Mutations in a minibinder against a TfoX-like protein

The target was a TfoX-like protein from Roseobacteraceae, with the sequence: MALGDSDIAFALELFEPLGDLTTRRMFGGMAIYHQGVIFALLRSDATLLLKAEGDFRARLEADGWDRWTHTRKNGTETSMPYYIIPSEVLDDPESASDLARASLDSR

The site spanned strands and adjoining loops, combining aromatic and methionine side chains with several basic ones. The starting binder was a helical protein of 73 residues: HLSYYQRLRRARRRSRDPDIQRFLDRTARLTERAAGSGLSDEFIHFLLRDALEAAGAPASLLAVLDNIASMDD

The two are predicted to dock like this:
Amino acid sequence: MALGDSDIAFALELFEPLGDLTTRRMFGGMAIYHQGVIFALLRSDATLLLKAEGDFRARLEADGWDRWTHTRKNGTETSMPYYIIPSEVLDDPESASDLARASLDSR
Amino acid sequence: HLSYYQRLRRARRRSRDPDIQRFLDRTARLTERAAGSGLSDEFIHFLLRDALEAAGAPASLLAVLDNIASMDD
């Protein structure tokens, strides 16, 4: 299922304060870049995720953010450093933009 | 809609750079195994992209994968 225009518009408006945003549609989702550096994903199910590394990653986990994880056929889990943005952050654009800056800085 | 594996194979056939050809061959094999284990193409692309970036791959190589993942249909 492809993303709707409203899903895309929401994500771009949320991160607009960063400036210099670009996007690429991939497998029904959308990667979001600032100055050519990926920092967020709008997943094909319209879930918005933030990339986090280093100490920033640990802080998001301590705050209870869920990591994007996939279960293989043999039952083992694979995950990567993308975290589901909680609804309270989505409802607070200043907080979301501050966290997006922190994502970029954790690179 | 082509699978990520099929897109990688197509890009491999179109490339004239031997280093890119070898990279795409290896990447296609990894993608085929990951898909066989039940991972989705969306997950596989970002997993491979993240692993390459963490290993210090240049932006131009990451762009190759992004172009393949973003193309078609």
């Amino acid at each position: 299922m492809a993303l709707g225009d409203s899903d895309i518009a929401f994500a771009l408006e949320l991160f607009e304060p960063l400036g210099d945003l670009t996007t690429r549609r991939m497998f029904g989702g959308m990667a979001i870049y600032h100055q050519g550096v990926i920092f967020a994903l709008l997943r094909s199910d319209a879930t918005l995720l933030l990339k986090a590394e280093g100490d920033f990653r640990a802080r998001l986990e301590a705050d209870g953010w869920d990591r994007w994880t996939h279960t293989r056929k043999n039952g083992t889990e694979t995950s990567m450093p993308y975290y589901i943005i909680p609804s309270e952050v989505l409802d607070d654009p200043e907080s979301a933009s501050d966290l997006a800056r922190a994502s970029l800085d954790s690179r | 809609h082509l699978s990520y594996y099929q897109r990688l194979r197509r890009a491999r056939r179109r490339s004239r750079d031997p280093d890119i050809q070898r990279f795409l061959d290896r990447t296609a094999r990894l993608t085929e195994r990951a898909a066989g284990s039940g991972l989705s193409d969306e997950f596989i692309h970002f997993l491979l992209r993240d692993a390459l970036e963490a290993a210090g791959a240049p932006a131009s190589l990451l762009a190759v994968l992004d172009n393949i993942a973003s193309m078609d249909d």

All structures and binding effects were computed rather than measured. Each mutant was made from, and compared with, the best design so far, called the template.

Binding after R49→L/D66→F was predicted to be far worse than that of the template. L49 only grazed target I38, where arginine had packed. F66 lay against target R24 and M26 but could not replace the aspartate's hydrogen bond to target Y33.

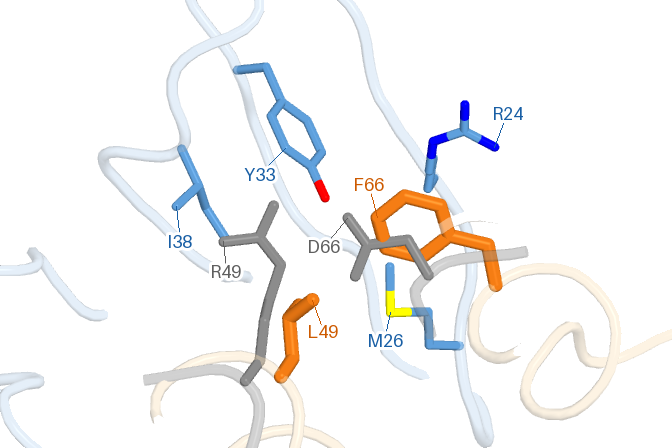
R49→L/D66→F near target R24, M26, Y33 and I38, with old side chains gray, new ones orange and target residues blue. Here and below, any dashes link polar atoms that lie close in one sampled model; a bond that most other predictions lack is treated as absent in the text.

The Y4→F/F46→Y/E53→R mutant was expected to bind far less avidly. It could not be placed reliably. Binder F46 had occupied a hydrophobic patch and binder E53 had paired with target K51 and R107, so an added hydroxyl and a reversed charge were both plausible liabilities.

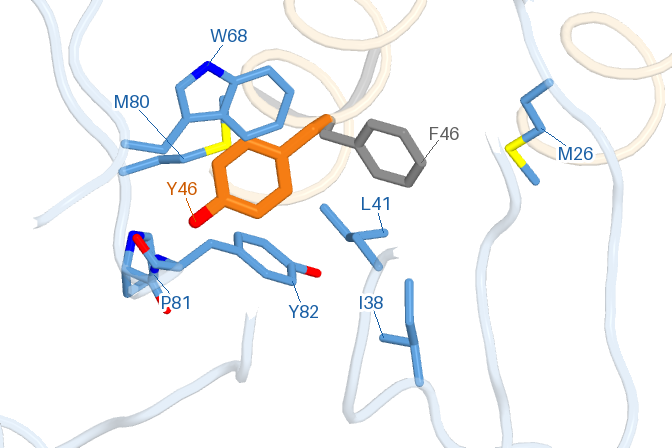
F46→Y laid onto the template pose, near target M26, L41, W68 and M80.

R7→V/E42→L was flagged by the calculations as probably looser. V7 lost the arginine's contact with target F27. L42 still packed against target F27 and W68 but gave up the glutamate's hydrogen bonds to target S44; either mutation could have been responsible.

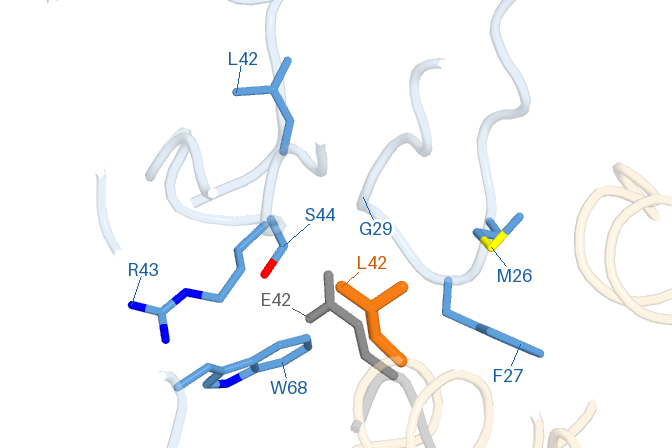
E42→L near target F27, R43, S44 and W68.

F43→N/E53→D/S70→F was predicted to bind far less tightly, with no dependable pose. Binder F43 had covered a broad surface including target W68, H70 and M80, which a small polar asparagine would presumably fill poorly.

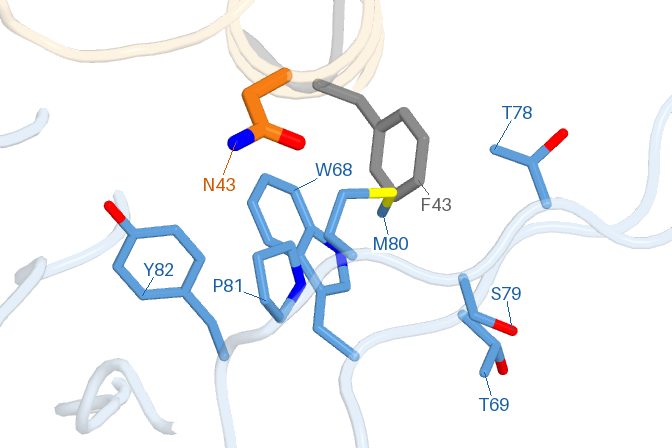
F43→N near target W68, T78 and M80.

For Y4→W/F43→Y/F46→L, computed affinity was greatly diminished. W4 stayed against target F27, and Y43 added hydrogen bonds to target T78 and S79. However, L46 no longer reached target M26, A31 or I38, suggesting that the new polar contacts could not offset lost packing.

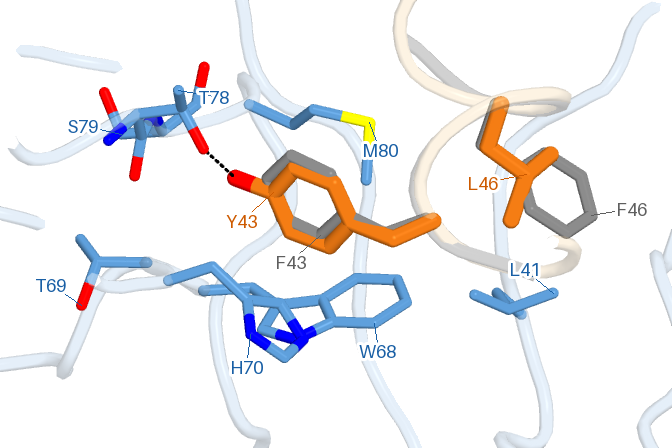
F43→Y/F46→L near target L41, W68, T78 and S79.

F43→P/S70→E seemed to hurt modelled binding. E70 formed a salt bridge with target R24 in place of a hydrogen bond. Proline, which generally suits helices poorly, lost the phenylalanine's contacts with target T69, T78 and S79.

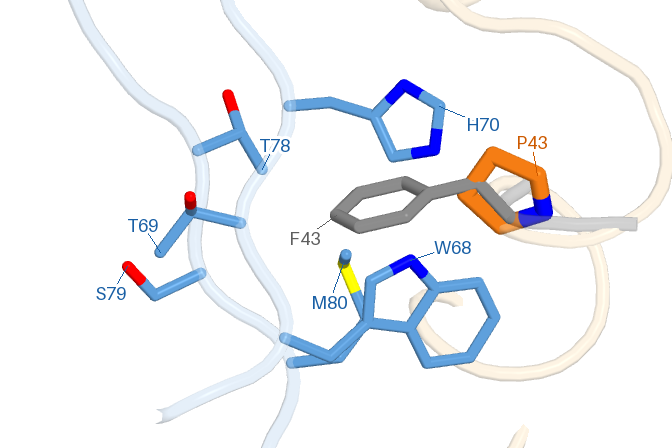
F43→P near target W68, H70 and M80.

Predicted binding after L47→V/E53→I/A69→G was much worse. V47 fell short of target T78, and I53 surrendered the salt bridges to target K51 and R107. G69 exchanged packing against target M26 and F27 for a backbone hydrogen bond to the latter.

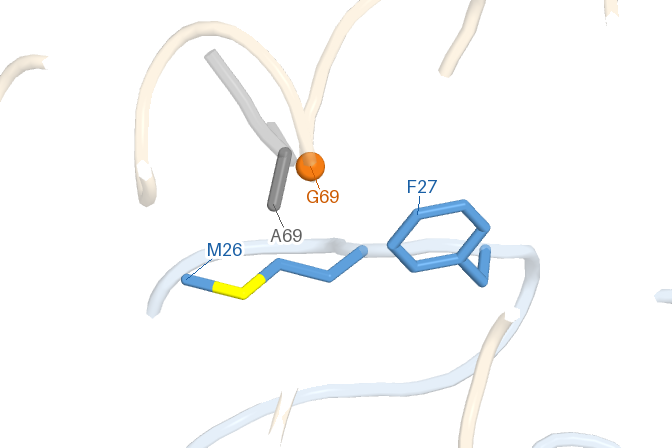
A69→G near target M26 and F27.

The L39→M/A63→D mutant was expected to bind more avidly and became the template. In the binder's loop, M39 lay against target H70 and T78, whereas leucine had met H70 and R72. D63 brought a negative charge just within reach of target R24, possibly adding attraction where alanine had made no lasting contact.

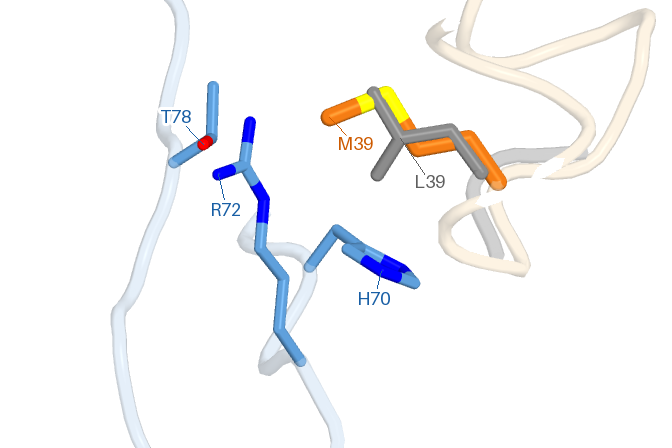
L39→M near target H70, R72 and T78.

E53→W/D66→L/D73→M was computed to be much looser. Replacing these acidic residues removed, respectively, salt bridges to target K51 and R107, the hydrogen bond to target Y33, and hydrogen bonds to the backbone of target M26 and F27. Of the hydrophobic replacements, only L66 packed appreciably.

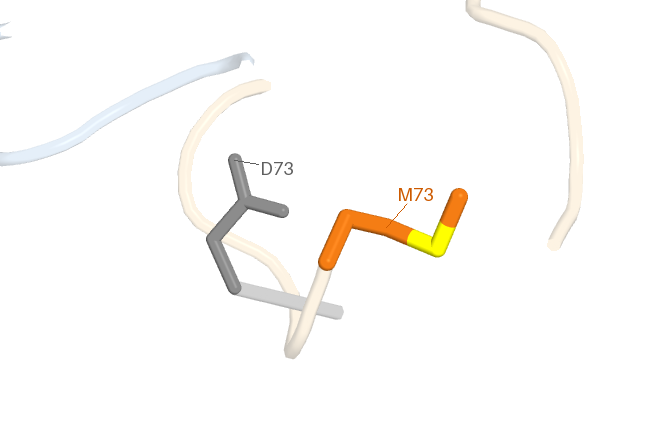
D73→M with the old binder laid onto the new pose and no target residue close enough to draw.

S37→E/L47→Y/N67→E was predicted to bind more tightly and was carried forward as the template. Y47 kept the leucine's packing against target T78 and M80 while adding a hydrogen bond to target R72. E37 bonded to the backbone of target K73, whereas E67 lost the asparagine's bond to target R24. The gains apparently outweighed the losses, although no single mutation could be credited.

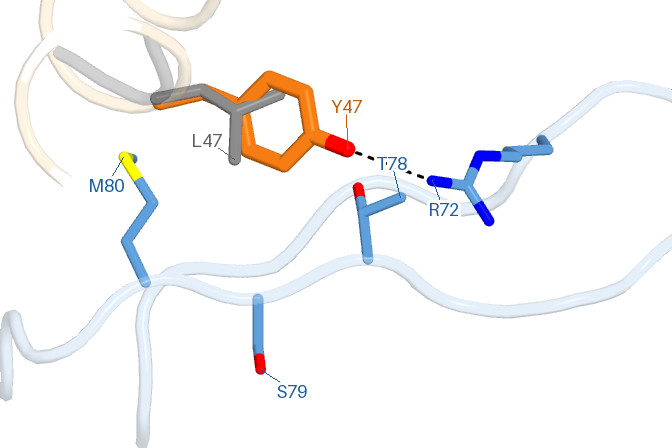
L47→Y near target R72, T78 and M80.

With E42→K/F46→Y/Y47→E, computed affinity fell sharply and the pose was uncertain. Plausible causes included a positive charge near target R43, a hydroxyl in the hydrophobic patch, and removal of the ring covering target T78 and M80.

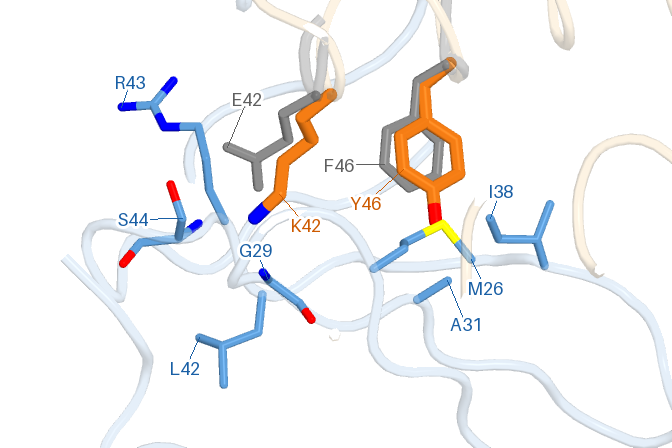
E42→K/F46→Y laid onto the template pose, near target M26, I38, R43 and S44.

F46→I/D66→Y appeared to impair modelled binding. Y66 retained the hydrogen bond to target Y33 and packed more widely than aspartate. I46, however, lost target A31, I38 and W68, suggesting that a branched side chain substituted poorly for the ring.

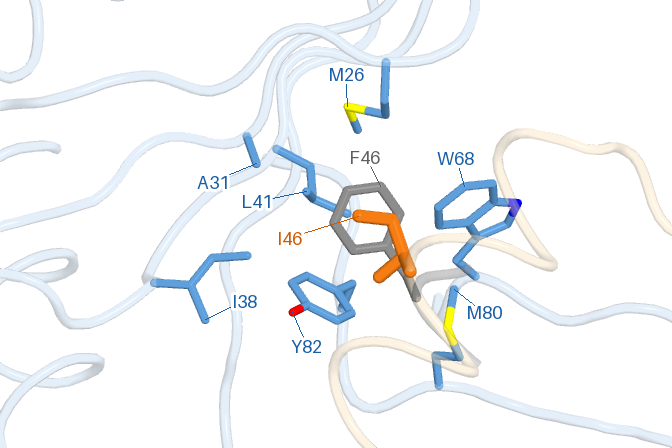
F46→I near target A31, I38, L41 and W68.

Binding after G38→Q/F46→S/D63→E was predicted to be far worse. S46 lost most of the phenylalanine's packing, and E63 lacked the salt bridge to target R24. Q38 bonded to the backbone of target G36 and I38, new partners that implied a displaced binder.

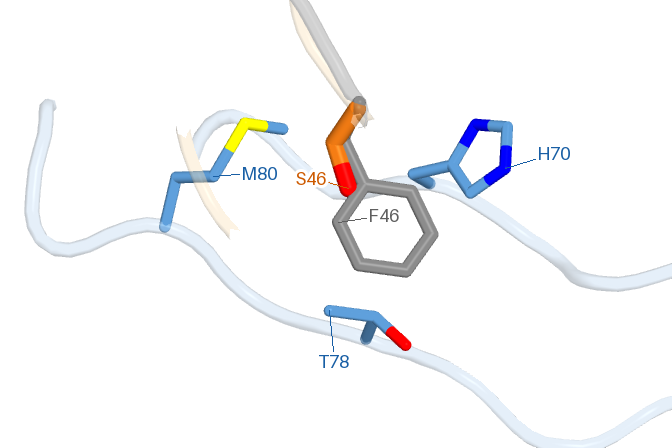
F46→S with the old binder laid onto the new pose, near target H70, T78 and M80.

The G36→D/M39→L/D50→N mutant was expected to bind much less avidly. D36 lost the glycine's backbone hydrogen bond to target K73. L39 met target M26 instead of H70 and T78, and N50 met target W68 instead of P81, again suggesting a shifted pose.

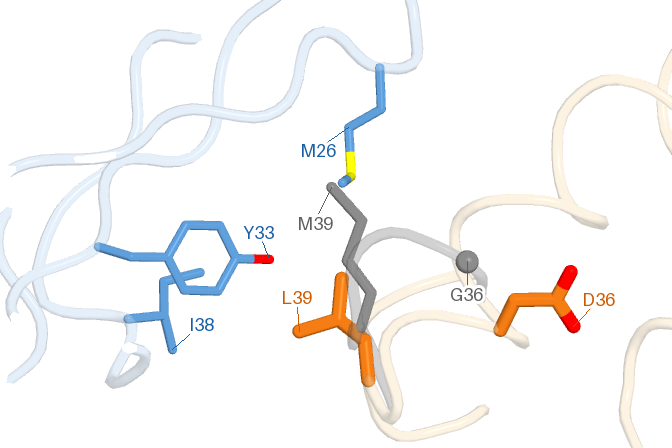
G36→D/M39→L with the old binder laid onto the new pose, near target M26, Y33 and I38.

R7→W/E37→D/D63→W was probably indistinguishable from the template in computed binding and was not adopted. D37 preserved the hydrogen bonds to target H70 and K73, while W7 lost contact with target F27. W63 packed against target R24 and Y33, perhaps compensating for the aspartate's lost salt bridge.

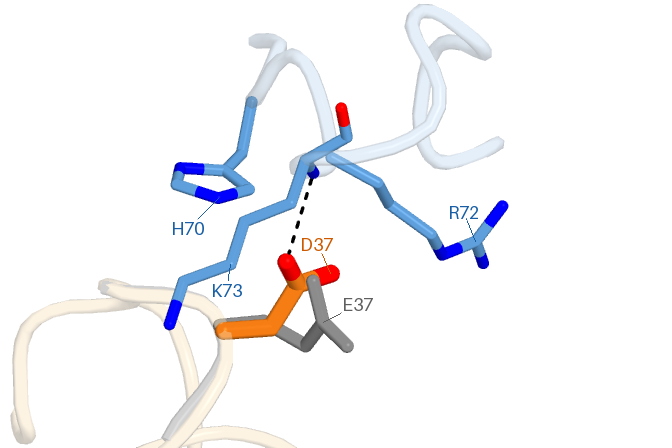
E37→D near target H70, R72 and K73.

G38→Y/E42→I/D50→H was predicted to bind about as well as the template, which was kept. Y38 gained packing against target K73, and H50 stayed on target P81. I42 held target F27 and W68 without the hydrogen bonds to target S44, so those bonds seemed dispensable in this combination.

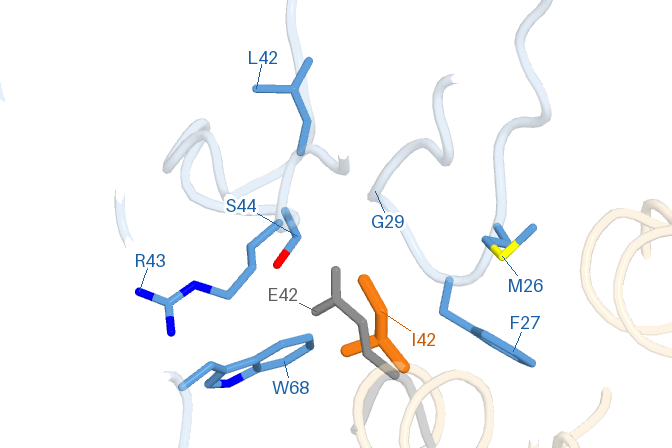
E42→I near target F27, S44 and W68.

For Y4→R/D41→E/A69→V, computed affinity was diminished. All three positions still touched target F27, so their contacts did not explain the decline. Elsewhere, binder R7 and H45 parted from target F27 and M26, respectively.

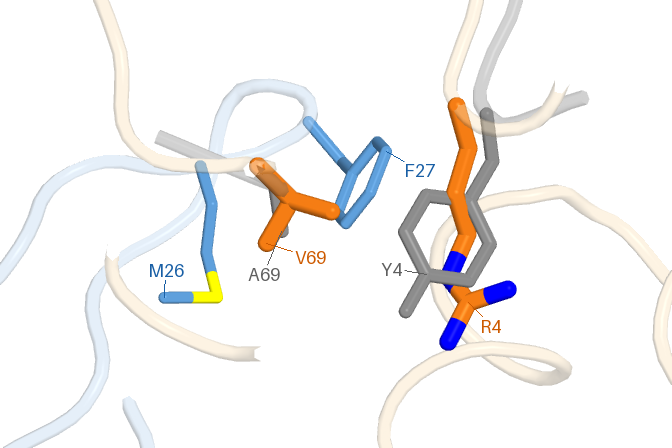
Y4→R/A69→V near target M26 and F27.

E37→Q/A69→S seemed to hurt modelled binding severely. Q37 lost the bond to the backbone of target K73, and S69 set a polar hydroxyl against target M26 and F27. These modest changes did not readily explain so large an effect.

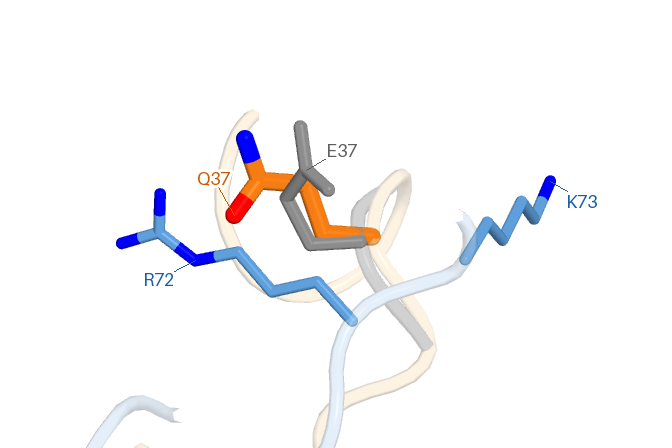
E37→Q near target R72 and K73.

Predicted binding after E37→A/D66→N was far worse. A37 lacked the bond to target K73, N66 lacked that to target Y33, and binder Y47 lost its bond to target R72. Removing negative charge beside basic target residues may have contributed.

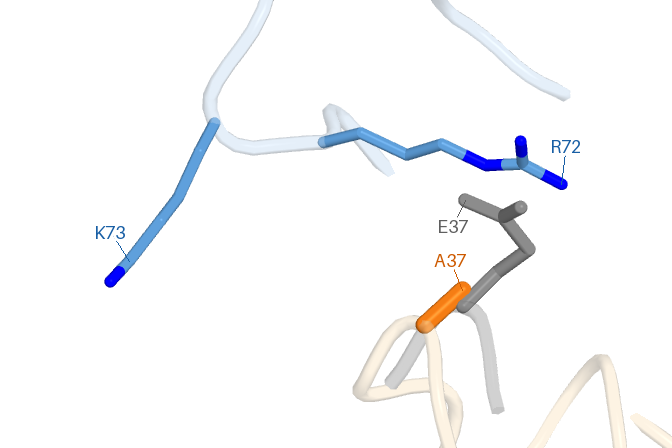
E37→A near target R72 and K73.

The best design carried S37→E/L39→M/L47→Y/A63→D/N67→E and was predicted to bind far better than the starting binder, with a confidently modelled interface. Its sequence was: HLSYYQRLRRARRRSRDPDIQRFLDRTARLTERAAGEGMSDEFIHFYLRDALEAAGAPASLLDVLDEIASMDD

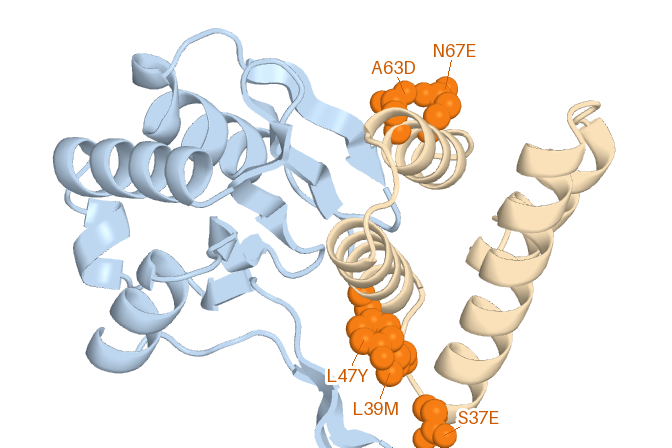
The final complex, with the target pale blue, the binder pale orange and side chains that differ from the start as orange spheres.

Because mutations always came in groups, preferences at individual positions remained inferences. The predictions favored a hydrophobic center on the binder's third helix, with F43 against target W68, H70 and M80, and F46 in the patch around target M26, I38 and L41. Every mutant replacing either phenylalanine fared worse, even with tyrosine. Tyrosine did appear to suit binder position 47, where it could both pack and hydrogen-bond, as methionine suited position 39. At binder position 69, beside target M26 and F27, alanine was favored over glycine, serine or valine.

Around this center, the predictions favored acidic binder residues: glutamate or aspartate at 37 near target K73, glutamate at 53 facing target K51 and R107, and aspartate at 66 beside target R24 and Y33. Binder positions 7, 38, 42, 50 and 63 tolerated some substitutions. The changes to avoid were shrinking the central phenylalanines, making them polar, and stripping the negative charge from positions 37, 53 and 66.